Student: The target is nucleoid-associated protein DEG43_13155 from Actinomycetota, and the binder is a nanobody.

Target sequence: MNLGSILGAAQDMQAKVVESQQRLAAATVQGQSGGGAVQIDVNGGFQFQRVKIDPSVIDANDPEMLEDLILAALHDCSAQVEAAQSRENPVGGLDLGGLGGLGGLFGG

Starting nanobody: EVQLVESGGGLVQAGGSLRLSCAASGSVSRRSLIGWYRQAPGKQRVVVASISYKGSTIYSNSVKGRFTISRDNAKNTVYLQMNSLKPEDTAVYYCWLQDPTAREYWGQGTQVTVSS

Structure prediction before any mutation:
């Protein structure tokens, strides 16, 4: 077994993971709810960047509507981020990121 | 599981009216938002109107003053009264429901055609 080959392969893999994380951080996706009434921008690393709320959904007599719309937009954000992450890992969409393993594995 | 069944589409002259119905069945949450999207030929599906369980309404700018959404909570049915119809309202209209966990449900669509 060639130790230099094994070390080189590990270094190449680490570099590819770092490059993938950088592309994900630069990629912005958007979650929505209520037909666009709530829009939340997030990058491929789950860093939230912007919230836009259409004033028409702000009703002091029905605060649960806005709460539900925000929650739904956040769920949609998760789906969009997971889709972006799957494009960076075409090997069948492994669930490594779903448990926070990327952050724990590489100190992210 | 939620099912949505639309009815009421058809052909109408410009300036006319139609009323769409959407019957929702299954595990419909009282916190769900129900409404209508439409998809014109060659275009993306866009929101038209939606209504909360408490009756709060949201309308797109293109239909304000012409369309009215309402709901009958006892029947789990949502209605879209479409007045002063224009040829640009021609589209497939989809009933849509979004529950509090962001799960979305769609009906099969009903064609609305407005002739000039």
């Amino acid at each position: 077994m060639n130790l230099g080959s094994i070390l080189g392969a590990a270094q190449d893999m680490q570099a590819k993971v770092v490059e993938s994380q950088q592309r994900l951080a630069a990629a912005t996706v958007q979650g929505q709810s209520g037909g666009g009434a709530v829009q939340i921008d997030v990058n491929g690393g789950f860093q939230f960047q912007r919230v836009k709320i259409d004033p028409s959904v702000i009703d002091a007599n029905d605060p649960e509507m806005l709460e539900d719309l925000i929650l739904a937009a956040l769920h949609d954000c998760s789906a969009q981020v997971e889709a972006a992450q799957s494009r960076e890992n075409p090997v069948g969409g492994l669930d490594l990121g779903g448990l926070g393993g990327l952050g724990g594995l590489f100190g992210g | 599981e939620v099912q949505l069944v639309e009815s009421g589409g058809g052909l109408v002259q410009a300036g006319g009216s139609l009323r769409l119905s959407c019957a929702a069945s299954g595990s419909v949450s009282r916190r769900s938002l129900i409404g209508w999207y439409r998809q014109a030929p060659g275009k993306q599906r866009v929101v038209v109107a939606s209504i909360s369980y408490k009756g709060s309404t949201i309308y797109s700018n293109s239909v304000k003053g012409r369309f009215t959404i309402s709901r009958d909570n006892a029947k789990n049915t949502v209605y879209l009264q479409m007045n002063s119809l224009k040829p640009e309202d021609t589209a497939v209209y989809y009933c849509w429901l979004q529950d509090p966990t962001a799960r979305e449900y769609w009906g099969q669509g009903t064609q609305v055609t407005v002739s000039s």

Which part of the target are we looking at?

Tutor: The site includes a strand and loop from Gln32 to Gly35, and a largely helical stretch from Ser56 to Asp76 that mixes acidic and hydrophobic residues. All structures and binding outcomes here are computed predictions, not measurements. Numbering runs sequentially along each chain, without an antibody scheme.

Student: The first mutant is S56R, in the binder's CDR2. What does that serine touch?

Tutor: We can't tell, because the starting nanobody has no reliable placement on the target. Predicted binding stays about the same, and the placement remains uncertain. Serine stays.

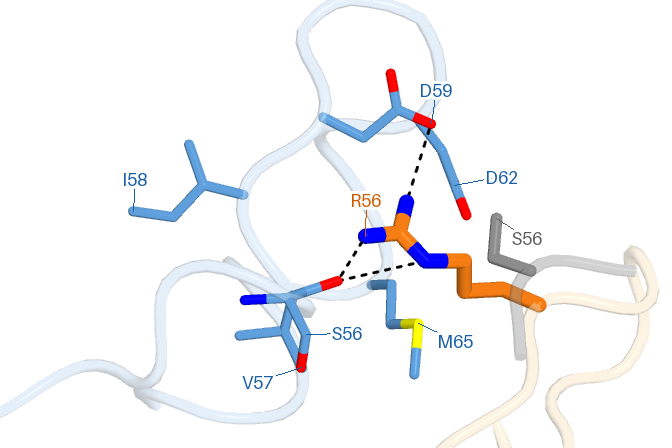
S56R, with the old side chain gray, the new one orange, and target residues, including Asp59, Asp62 and Met65, blue. Here and below, any dashes link polar atoms that lie close in one sampled model; only those that persist from model to model count as bonds in the text.

Student: What about W96I, in CDR3?

Tutor: Trp96 likewise has no contacts we can trust at this stage. The mutant performs much like the start in silico. Isoleucine finds no consistent partner, and tryptophan is retained.

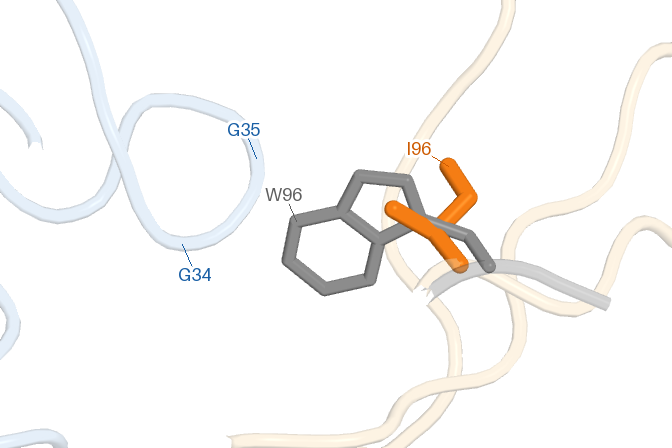
W96I beside target Gly34 and Gly35.

Student: And V28I, in CDR1?

Tutor: Val28's contacts are also unknown. The modelled interaction is essentially unchanged, and the extra carbon leaves the pose unresolved, so we still have the starting design.

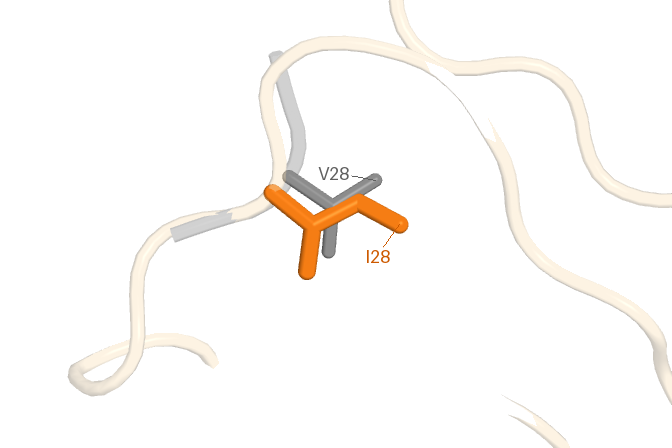
V28I, with no target residue near enough to draw.

Student: How does R31H, in the same loop, fare?

Tutor: Arg31 has no assignable partner, and replacing it is predicted to strengthen binding. His31 rests against the target's Asp68 and hydrogen-bonds to it. A compact ring may fit there better than a long, flexible arginine, despite arginine's complementary charge. This becomes the best design so far.

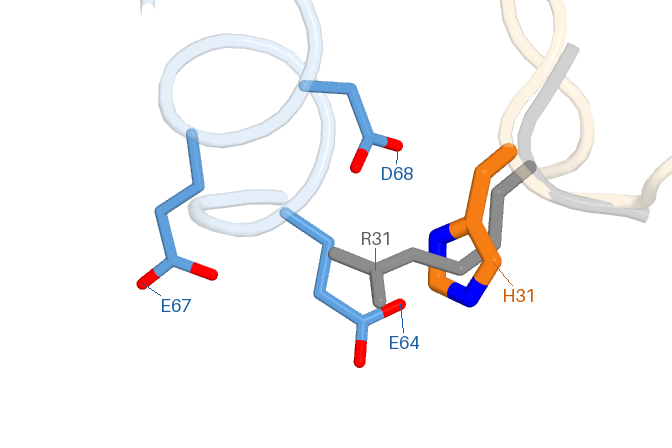
R31H near target Glu64, Glu67 and Asp68.

Student: What happens on adding Q98E, in CDR3?

Tutor: Gln98 lies against target Ser33 and hydrogen-bonds to the backbone of Gly34. With glutamate, the modelled interaction gets stronger. Both contacts persist, and the binder's Pro100 now meets target Asp68 and Leu71. The similarly sized side chain may preserve the anchor while the loop settles against the helix. We carry R31H+Q98E forward.

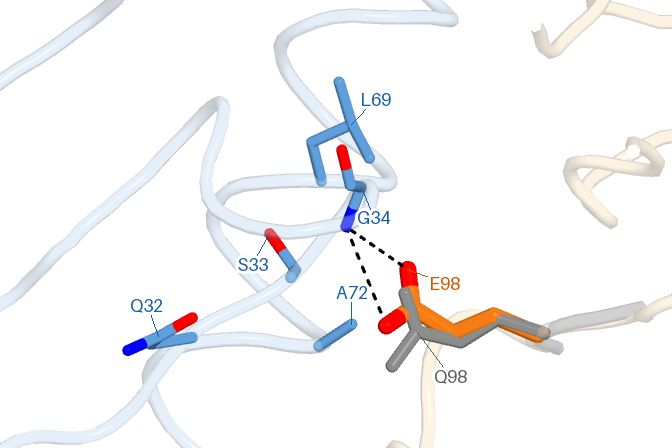
Q98E with target Ser33, Gly34, Leu69 and Ala72.

Student: Back in CDR1, what does R30V do?

Tutor: Arg30 has no lasting contact in this design, and predicted binding hardly changes. Val30 finds no partner either, and the binder's Pro100 loses touch with target Leu71 at no evident cost. The mutation is set aside.

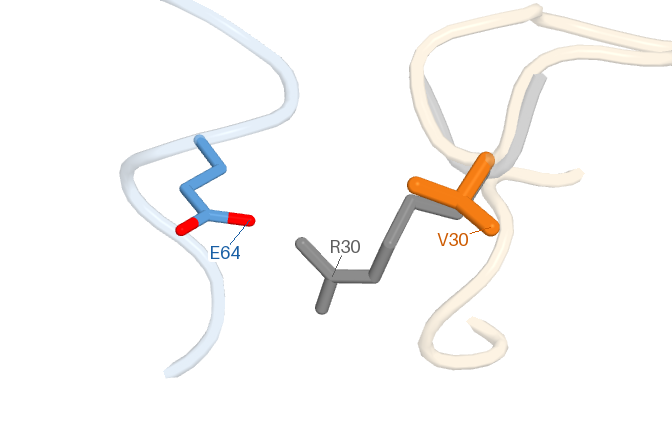
R30V near target Glu64.

Student: And R30S?

Tutor: Replacing the same unengaged arginine gives a comparable result in silico. Serine also makes no regular contact, suggesting that this side chain contributes little. We stay with R31H+Q98E.

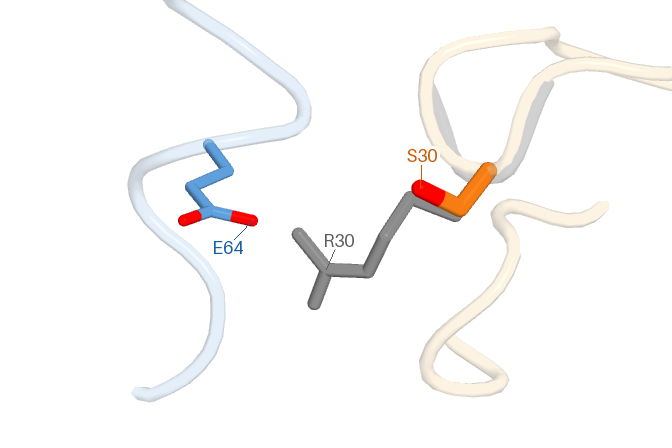
R30S near target Glu64.

Student: What about L33F, also in CDR1?

Tutor: Leu33 just grazes target Gly34, Met65 and Leu69. The mutant is predicted to bind more weakly. Phenylalanine presses against all three and Val57, but the nanobody shifts. Its His31 trades packing against target Asp68 for Glu64, and its Ser52 loses target Asp62 and Met65.

There are gains too: binder Ser50 hydrogen-bonds to the target's Gly34 backbone, and binder Lys54 forms a salt bridge with Asp62. Still, making room for the ring seems to cost more than it returns, so leucine stays.

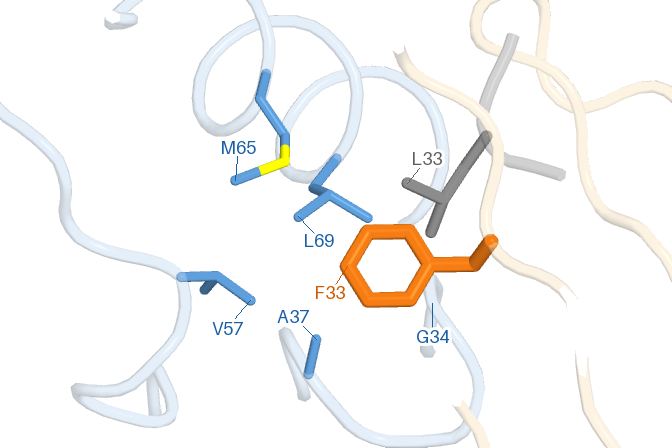
L33F among target Gly34, Val57, Met65 and Leu69.

Student: How does I58W, in CDR2, compare?

Tutor: The binder's Ile58 sits against target Val57. Tryptophan underperforms in silico and is dropped. It keeps that contact and adds packing and a hydrogen bond with target Ser56, but binder Pro100 loses target Asp68. Extra bulk here may disturb the seating of CDR3.

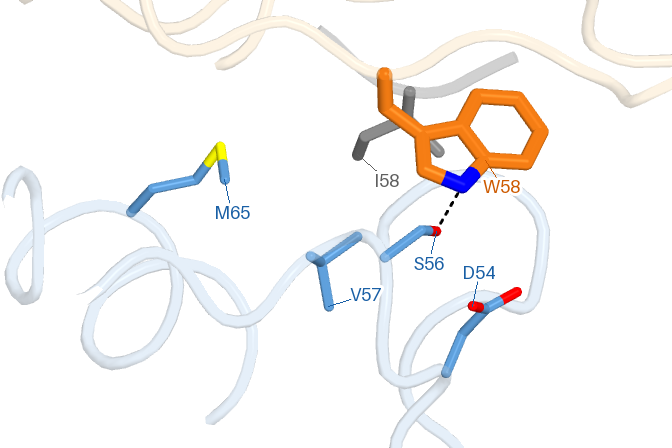
I58W beside target Ser56, Val57 and Met65.

Student: What does E98S do?

Tutor: Glu98 holds the contacts with target Ser33 and the Gly34 backbone. The modelled interaction gets far weaker, and the nanobody can no longer be placed reliably. Serine is probably too short to supply that anchor. Glutamate stays.

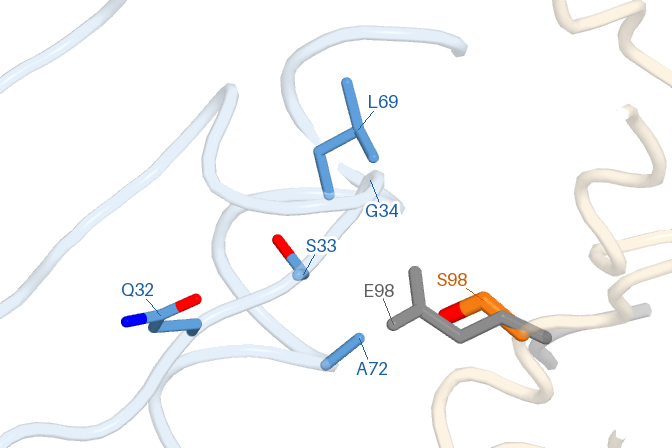
E98S with target Gln32, Ser33 and Gly34.

Student: And S56L, in CDR2?

Tutor: In the best design so far, binder Ser56 hydrogen-bonds to target Asp59 and Asp62 and nestles against Asp62 and Met65. Leucine is predicted to weaken binding. It touches target Val57, Asp59 and Met65, and binder Leu33 gains packing with Met65, but both hydrogen bonds vanish, as does binder Pro100's contact with Leu71. Hydrophobic contact apparently cannot replace a hydroxyl between two carboxylates, so we keep serine.

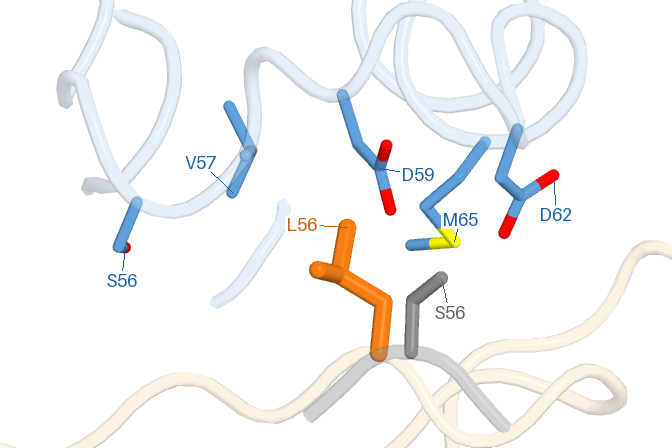
S56L among target Val57, Asp59, Asp62 and Met65.

Student: Next door, what about T57R?

Tutor: Thr57 only brushes the target's Ser56. Predicted binding is about level. Arginine makes no sustained contact, which may be why its charge brings nothing even on an acidic target. Threonine remains.

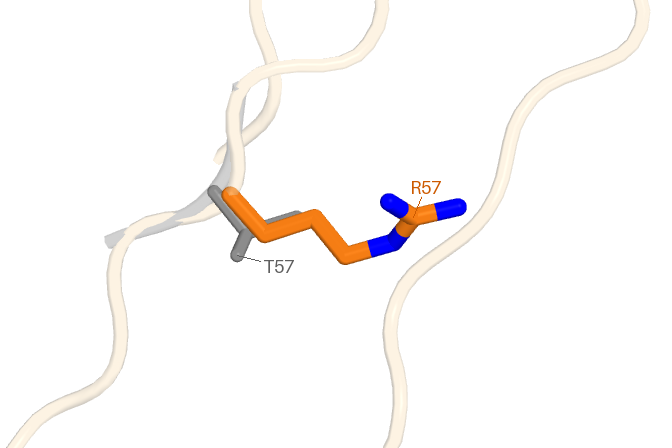
T57R, with no target residue close enough to show.

Student: How does E98N turn out?

Tutor: This again replaces the glutamate that reaches target Ser33 and Gly34. The mutant is predicted to bind far more weakly, has no dependable pose, and is discarded. Asparagine has glutamine's amide but is one carbon shorter. Since glutamine and glutamate both make the contacts, while serine and asparagine both lose the pose, reach seems essential.

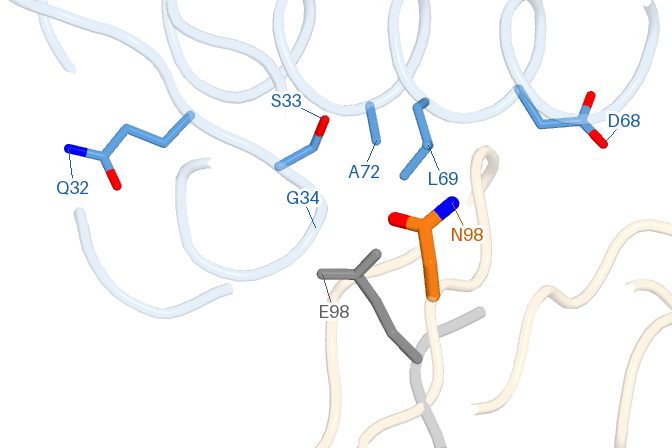
E98N with target Ser33, Gly34, Asp68 and Leu69.

Student: What happens with S56E?

Tutor: Binder Ser56 supplies those hydrogen bonds to target Asp59 and Asp62. Glutamate underperforms by a wide margin in silico and is rejected. There is no trustworthy pose to inspect, but repulsion from the two aspartates is a likely cause.

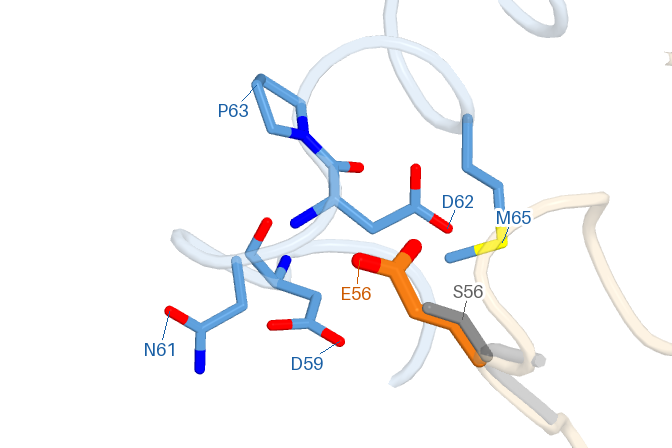
S56E laid onto the earlier design's pose, near target Asp59, Asp62 and Met65.

Student: And D99L, in CDR3?

Tutor: Asp99 makes only glancing contact with target Ala72. The mutant is predicted to bind more tightly. Leucine touches Ala72 just as lightly, so the contacts don't explain the gain. Removing a negative charge near an acidic target might help. The best design so far is now R31H+Q98E+D99L.

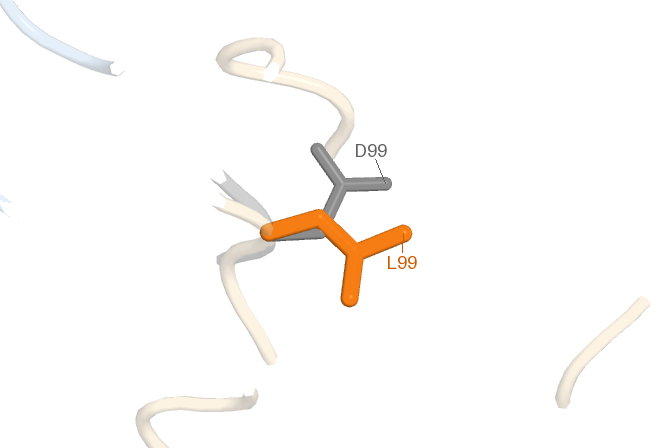
D99L, with no target residue within drawing range.

Student: Further along that loop, what about T101S?

Tutor: Thr101 skims target His75. The modelled interaction holds about steady, and serine skims the same residue, so threonine's methyl group seems unimportant. The mutation isn't adopted.

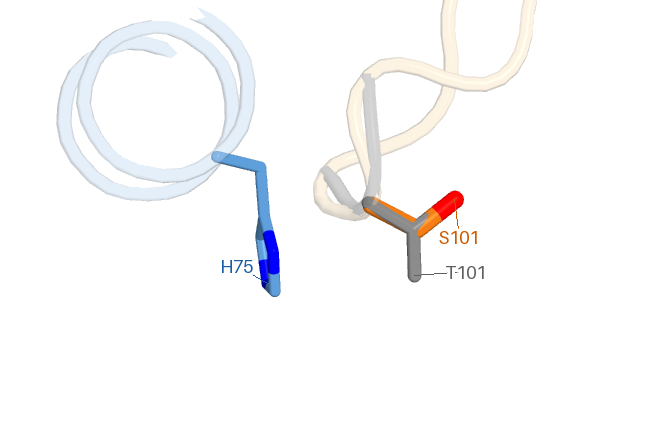
T101S beside target His75.

Student: What does L33R do?

Tutor: Leu33 now lightly touches target Gly34 and Leu69. Arginine is predicted to weaken binding severely, leaving the placement uncertain. A long, charged side chain probably suits this tight, largely nonpolar spot poorly. Leucine is kept.

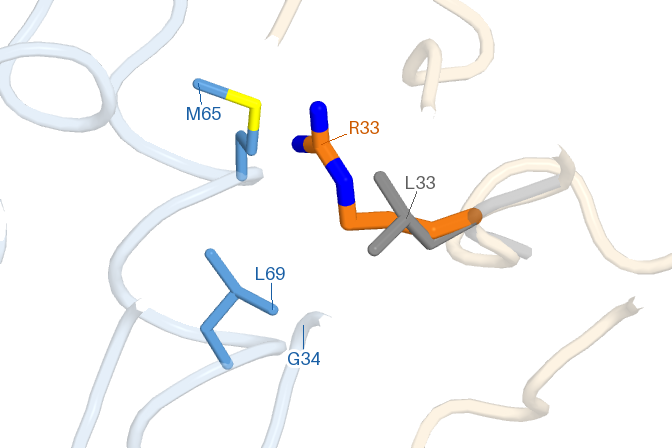
L33R laid onto the earlier design's pose, near target Gly34, Met65 and Leu69.

Student: How does R30S behave on the current background?

Tutor: Arg30 now forms a salt bridge with target Glu64. With serine, predicted binding is about the same, although the bridge is gone and nothing replaces it. Such a pairing may be worth little when water competes for both charges. Arginine stays.

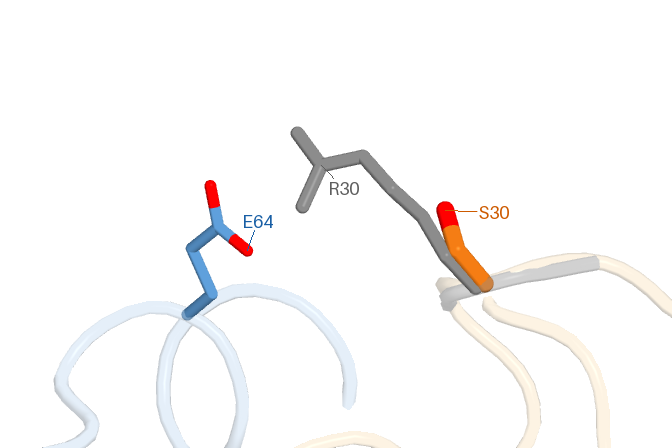
R30S and the target's Glu64.

Student: Which design is best overall?

Tutor: It is R31H+Q98E+D99L, which far outperforms the start in silico and has a confidently predicted interface.

Final nanobody: EVQLVESGGGLVQAGGSLRLSCAASGSVSRHSLIGWYRQAPGKQRVVVASISYKGSTIYSNSVKGRFTISRDNAKNTVYLQMNSLKPEDTAVYYCWLELPTAREYWGQGTQVTVSS

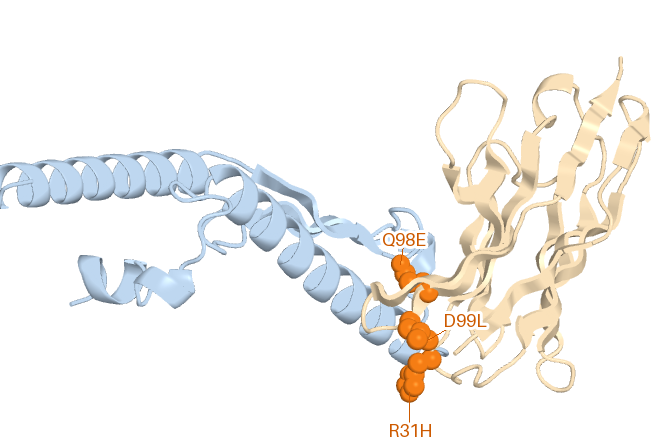
The whole final complex, with the target pale blue, the binder pale orange, and the side chains changed by R31H+Q98E+D99L as orange spheres.

Student: So what does this target want from a binder?

Tutor: The predictions favor polar side chains of the right reach: His31 at target Asp68, Glu98 at target Ser33 and Gly34, and the binder's small Ser56 hydroxyl between target Asp59 and Asp62. They also prefer leucine to aspartate at binder position 99.

Other contacts surround these, though their individual worth is mostly untested. In CDR2, Ser52 and Lys54 meet target Asp62, and Ile58 covers target Val57. The binder's Val47 and Trp96 lie over the target's glycine loop, while its Pro100 and Ala102 follow the target helix from Asp68 to His75. Binder positions 30, 57 and 101 tolerate the substitutions tried.

The predictions disfavor shortening binder residue 98, putting leucine or an acid at 56, and placing large aromatics at 33 or 58 or arginine at 33. They favor side chains that fit without disturbing their neighbors' contacts over those that simply touch more of the target.